# Walking a minibinder across a bacterial YbhB/YbcL protein

A histidine lodged in a proline-rich loop marks this site on a bacterial YbhB/YbcL family Raf kinase inhibitor-like protein. Nearby lie a second loop, carrying a lysine and several nonpolar residues, and a run of glycines.

Target sequence: MKRALLSSALACGLVAALSGHAAAKDAYLTKPPANFKKVSTLVKLPDFLPGLGTLYVDPKTLPVGPFLGYDKKGALVNVTYMVPLKQLEARKGWDNLGNAVAGAKVDHTDISYNPGHPGVEEPHYHFINWLIPHSEEAARVGGGGEHSGH

Starting binder, 66 residues: MLAYGLSEAEAREVVARMRELGRKYGLPPEEVERRIDEFFSWPGEPLPLDEALSLAAFIVSQRPRR

Every structure and every effect on binding described here is computed rather than measured.

The binder's third helix supplies most of the starting interface, reaching from target Lys44 to target His117 and Asn114. Each candidate mutates the running best and is compared with it.

## 1. Tyr25→Arg, Glu51→Gln and Leu55→Tyr

Together these mutations are predicted to diminish binding. Arg25, in the first helix, still meets target Pro115 and adds a hydrogen bond to the Gly116 backbone. In the third helix, Gln51 stays against target Lys44, while Tyr55 extends beyond target Pro46 to Leu49 and Pro50. Binder Ser61 loses its packing with target Pro115, but the contacts offer no clear explanation. The starting design remains the running best.

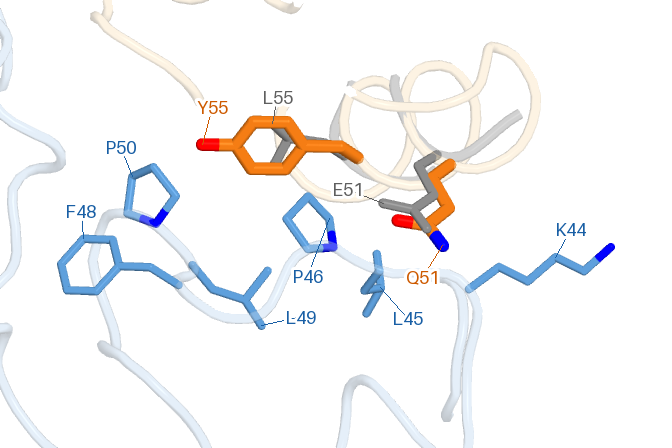
Leu55→Tyr and Glu51→Gln near target Lys44, Pro46, Leu49 and Pro50, with old side chains gray, new ones orange and target residues blue. Only one of the repeated predictions is pictured each time, with dashes for its possible hydrogen bonds; the text follows the consensus of the predictions, so the two can differ.

## 2. Leu47→Met and Glu51→Lys

With this pair, predicted affinity increases. Met47, in the loop before the third helix, keeps the leucine's contact with target Pro46. Glu51 met only target Lys44, whereas Lys51 also lies along Leu45 and Pro46, perhaps because its longer hydrocarbon stem suits that surface. Binder Glu38 also gains a hydrogen bond to the target Gly143 backbone. Neither mutation can take sole credit, and both are carried forward.

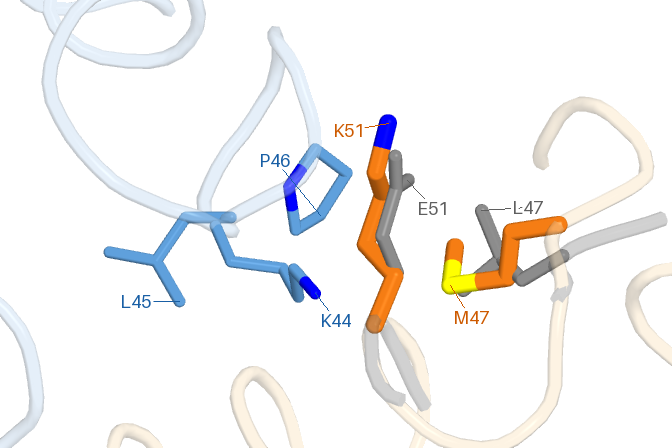
Glu51→Lys and Leu47→Met beside target Lys44, Leu45 and Pro46.

## 3. Glu38→Gln, Leu55→Glu and Phe58→Ser

This combination is expected to reduce affinity sharply, and the complex can no longer be modelled reliably. Glu38, in the second helix, had bonded to target Gly143. Leu55 had covered target Pro46, and Phe58 had rested against Leu49, Leu52 and His117. Putting a charge and a small polar group on this largely oily face probably removes much of the packing. The candidate is dropped.

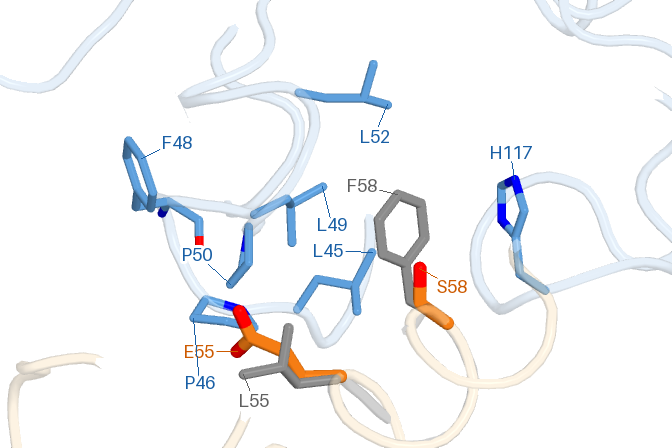
Phe58→Ser and Leu55→Glu, laid onto the earlier design's pose, near target Pro46, Leu49, Leu52 and His117.

## 4. Leu55→Asn and Gln62→Ser

Predicted affinity decreases steeply, and the binder's placement is uncertain. Gln62, just past the third helix, had only grazed target Asn114, His117 and His126. Suspicion therefore falls on position 55, where a polar amide would be a poor partner for the ring of target Pro46. Neither mutation is kept.

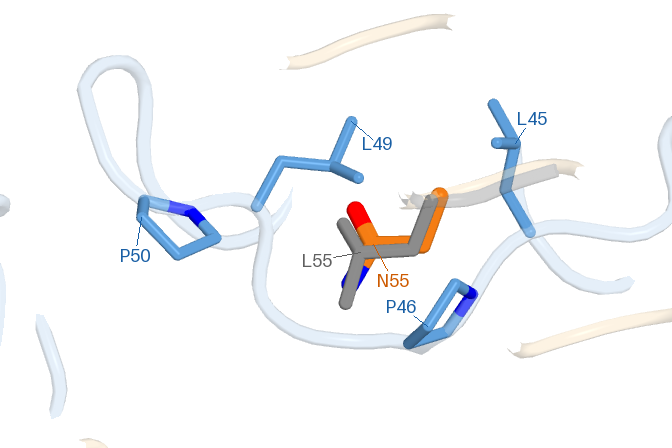
Leu55→Asn near target Leu45, Pro46, Leu49 and Pro50.

## 5. Leu55→Ala and Arg66→Ser

The two changes are predicted to diminish binding. Ala55 still touches target Pro46, though with less nonpolar surface, and the binder's last residue gives up a faint contact with target His134. Thinner packing at 55 is a plausible cause, so far untested by a single mutation. The running best stands.

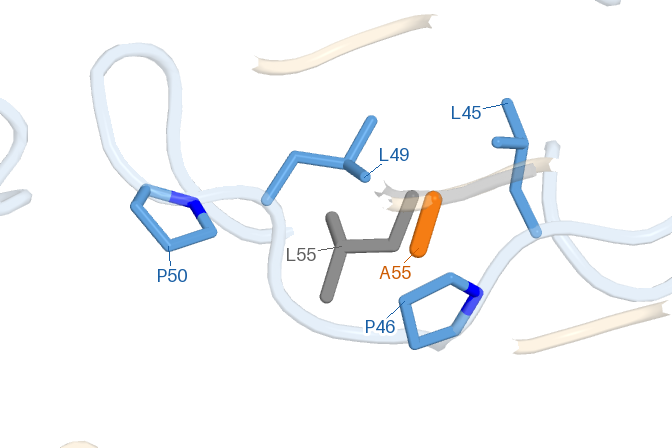
Leu55→Ala facing target Pro46, with Leu45, Leu49 and Pro50 nearby.

## 6. Phe58→Trp

This single mutation is predicted to boost binding. Trp58 retains the contacts with target Leu49, Leu52 and His117, reaches Met82, and forms a hydrogen bond to the Pro50 backbone. The larger indole ring seems to fill the pocket better, and it offers an NH donor that phenylalanine lacks. Although binder Glu38 loses its hold on target Gly143, this becomes the running best.

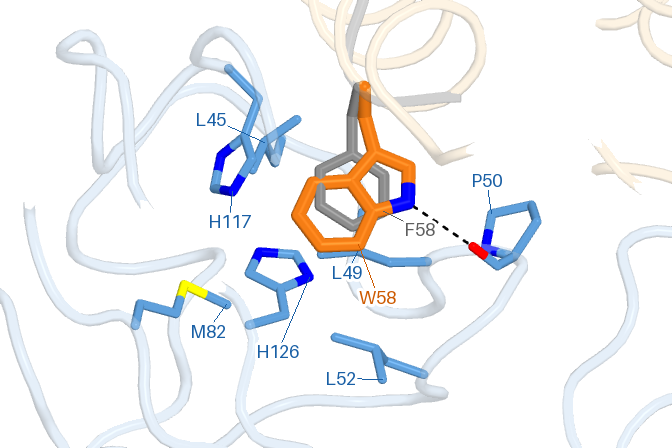
Phe58→Trp among target Leu49, Pro50, Leu52, Met82 and His117.

## 7. Ser54→Glu

Glutamate here is expected to reduce affinity. From the third helix, Ser54 hydrogen bonds to the target Lys44 backbone and sits against Leu45 and Pro118. Glu54 touches target Lys44 and Pro118 but loses the bond, since a carboxylate cannot donate to a backbone carbonyl. It also approaches the negative charge of target Glu121. Both effects probably contribute, and serine stays.

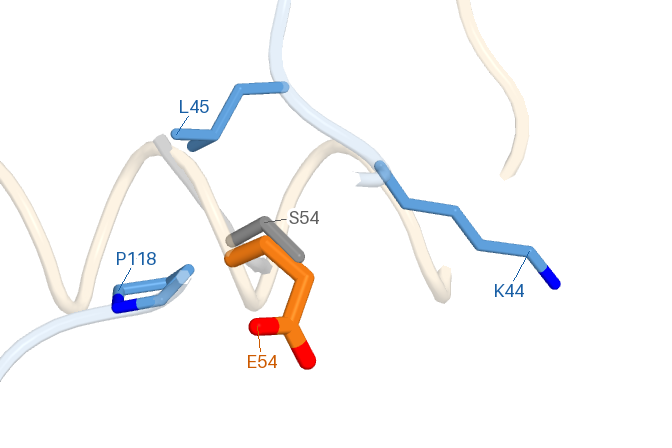
Ser54→Glu beside target Lys44, Leu45 and Pro118.

## 8. Arg63→Pro

Predicted affinity is essentially unchanged. In the binder's tail, either residue rests against target Ser112. The starting design's salt bridge from Arg63 to target Asp110 is already absent from the running best, so the charge may have little to do. Proline is not adopted here.

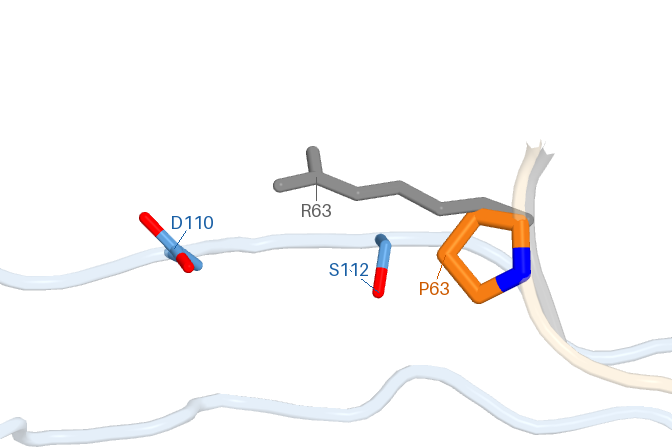
Arg63→Pro near target Asp110 and Ser112.

## 9. Tyr25→Trp

The swap is expected to leave affinity about the same. Both aromatic rings lie against target Pro115, and the larger one finds no further partner. Binder Trp42 picks up target Phe48 and Gly142 without evident benefit. Tyrosine is retained.

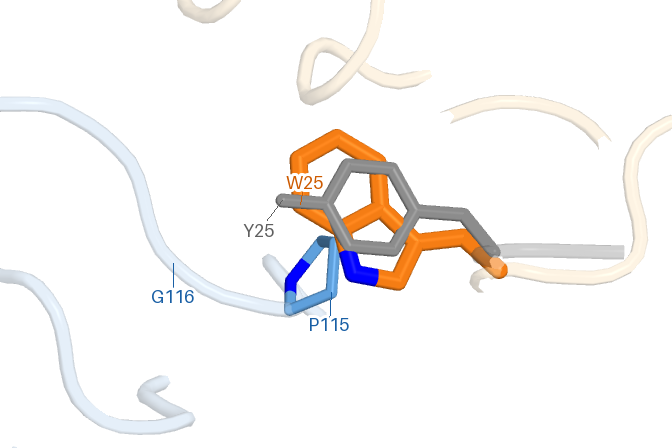
Tyr25→Trp beside target Pro115 and Gly116.

## 10. Lys51→Glu and Ser54→Asn

This pair has little predicted effect on binding. Asn54 preserves serine's hydrogen bond to the target Lys44 backbone and its packing with Leu45 and Pro118. Lys51 by now meets only target Leu45, while Glu51 spans Lys44 through Pro46. Tolerating a charge reversal suggests that position 51 has no strict charge requirement. The running best is unchanged.

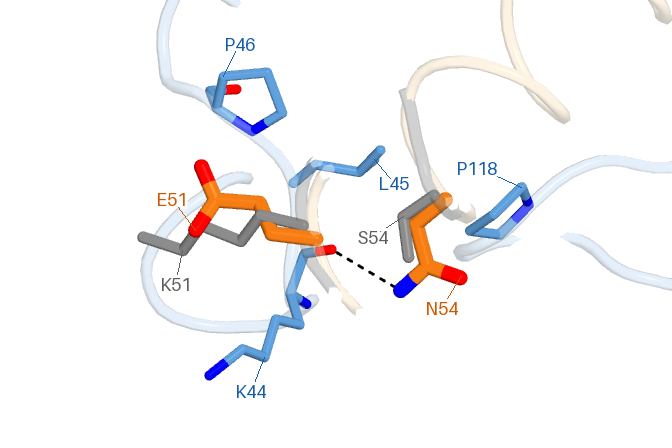
Ser54→Asn and Lys51→Glu near target Lys44, Leu45, Pro46 and Pro118.

## 11. Lys51→Asn

With asparagine, predicted affinity decreases. The shorter side chain leaves target Leu45 and only brushes Lys44 and Pro46. Since both lysine and glutamate can reach Leu45, length may matter more than charge here. Lys51 remains.

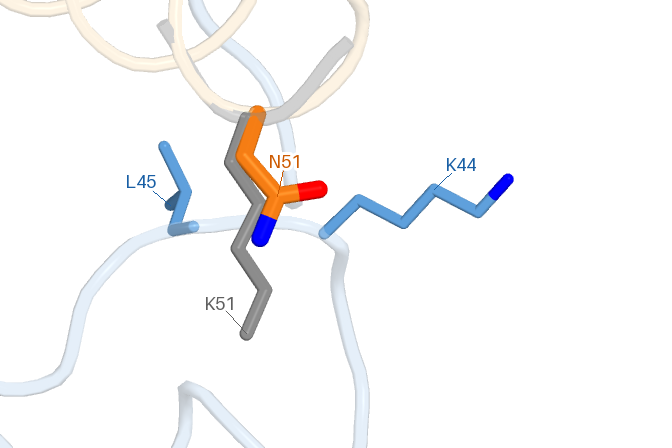
Lys51→Asn beside target Lys44 and Leu45.

## 12. Gln62→Arg

No appreciable change in affinity is expected. Gln62 skims target Asn114 and His126, whereas Arg62 lies against target Pro50 and Gly143 and hydrogen bonds to both backbones. The contacts do not explain why this brings no gain, although immobilizing a long, flexible side chain has a cost. The mutation is left behind.

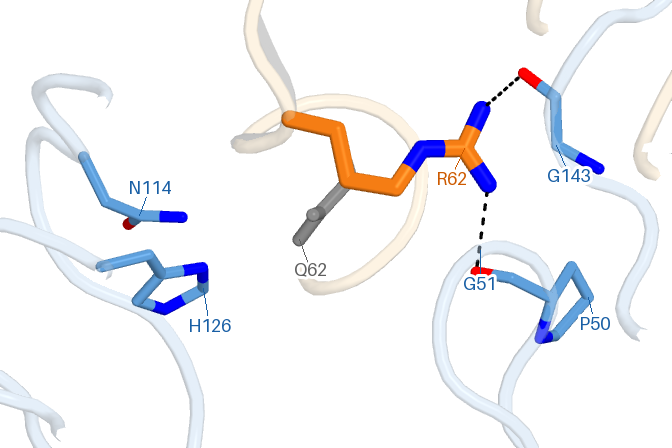
Gln62→Arg among target Pro50, Asn114, His126 and Gly143.

## 13. Glu38→Asp, Ser54→Asn and Arg63→Pro

The three together are expected to enhance affinity. Neither acid at 38 holds a stable contact with the target, Asn54 repeats serine's interactions, and Pro63 stays against target Ser112. The contacts thus leave the gain unexplained. Pro63 was neutral alone and Asn54 was neutral alongside Glu51, but that does not establish Asp38 as the cause. All three enter the running best.

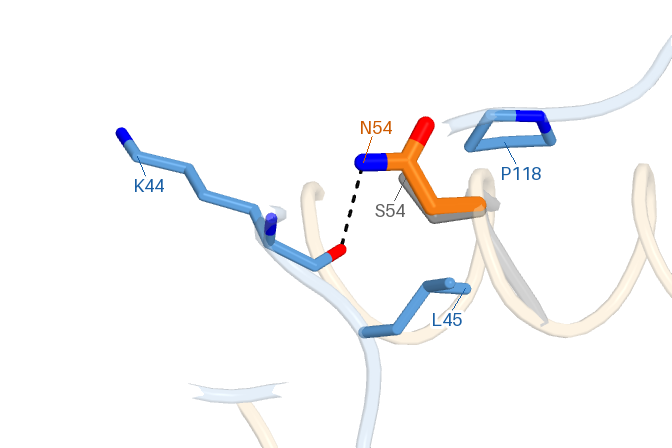
Ser54→Asn beside target Lys44, Leu45 and Pro118.

## 14. Trp42→Leu, Lys51→Gln and Trp58→Phe

Predicted affinity decreases for this candidate. Trp42, in a binder loop, had covered target Pro50, Gly143 and Gly144, but leucine scarcely reaches Gly144. Gln51 trades target Lys44 for Pro46 while keeping Leu45. Phe58 gives up target Met82 and the hydrogen bond to Pro50, undoing the gain of candidate 6. None is kept.

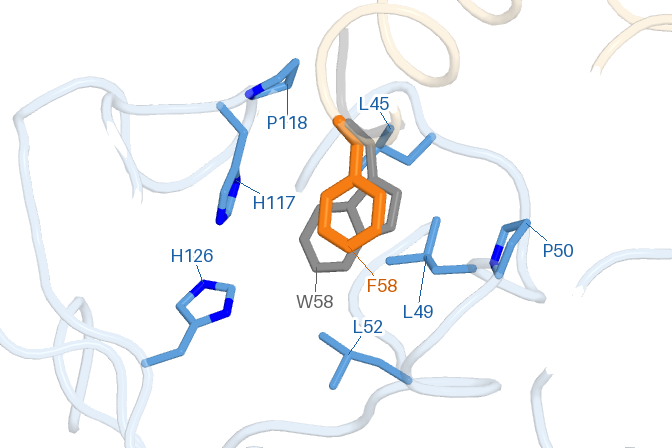
Trp58→Phe among target Leu49, Pro50, Leu52 and His117.

## 15. Trp42→Tyr and Trp58→Phe

These mutations are predicted to diminish binding. Tyr42 makes only glancing contact with target Phe48, Lys72 and Gly143, and Phe58 again lacks Met82 and the backbone bond. A broad indole may suit the exposed glycine backbone, but the change at 58 could account for the loss by itself. Both tryptophans stay.

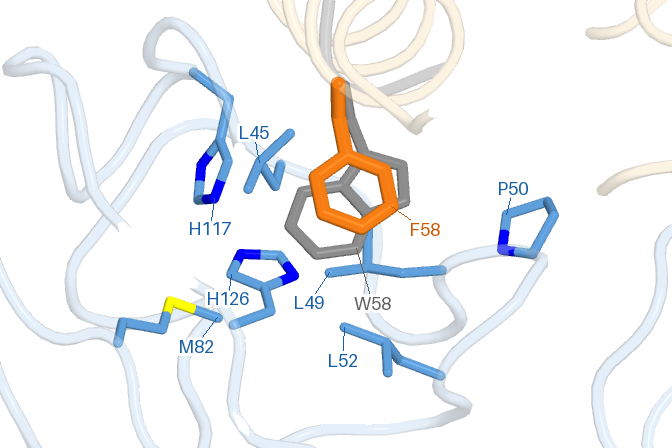
Trp58→Phe near target Leu49, Pro50, Leu52, Met82 and His117.

## 16. Asp50→Ser and Arg65→Val

Predicted affinity holds roughly steady. Binder Asp50, in the third helix, forms a salt bridge with target Lys44 that serine cannot replace. Neither tail residue at 65 engages the target consistently. The bridge may be worth little because water competes for both charges. The running best stands.

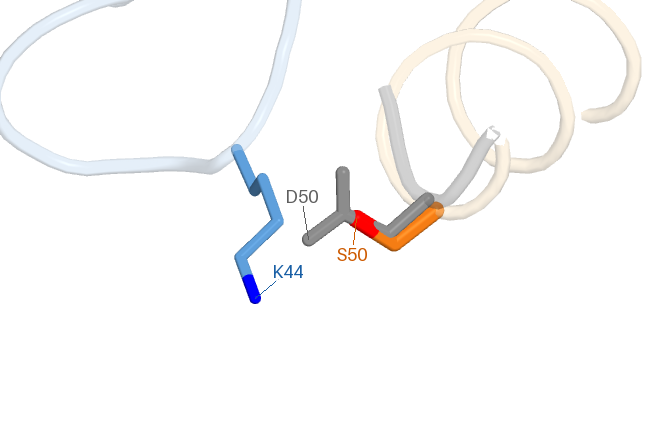
Asp50→Ser beside target Lys44.

## What the target wants

Candidate 13 is the best design overall, with a confidently modelled interface and predicted affinity far above the start. It carries Glu38→Asp, Leu47→Met, Glu51→Lys, Ser54→Asn, Phe58→Trp and Arg63→Pro.

Final binder: MLAYGLSEAEAREVVARMRELGRKYGLPPEEVERRIDDFFSWPGEPMPLDKALNLAAWIVSQPPRR

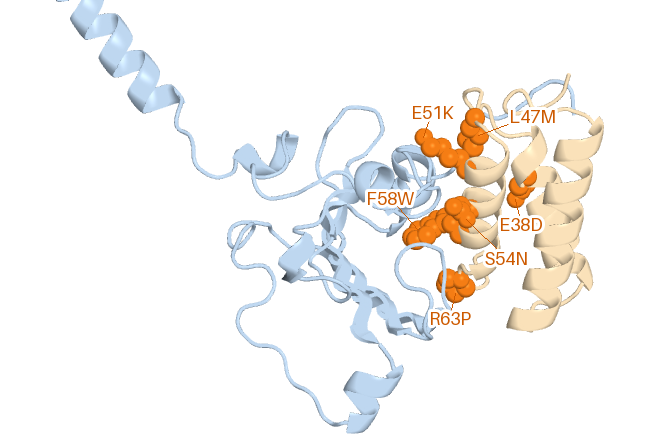
The final complex, with the target pale blue, the binder pale orange and side chains that differ from the start as orange spheres.

The predictions favor a binder anchored by its third helix. The clearest preference is tryptophan at 58, filling the pocket of target Leu49, Leu52, Met82 and His117 while bonding to the Pro50 backbone. Leucine at 55 appears to suit target Pro46, although every replacement came with other mutations. Position 54 favors a compact hydrogen-bond donor for the target Lys44 backbone, and 51 a side chain long enough to reach Leu45.

Around this core, the models retain binder Trp42 against the target's glycine run, Met47 on target Pro46, an aromatic at 25 on target Pro115, and Ser61 bonded to target Asn114. Charges at binder positions 50 and 63 appear dispensable. The predictions argue against polar replacements at 55, smaller residues at 58, a short side chain at 51, and an acid at 54 near target Glu121.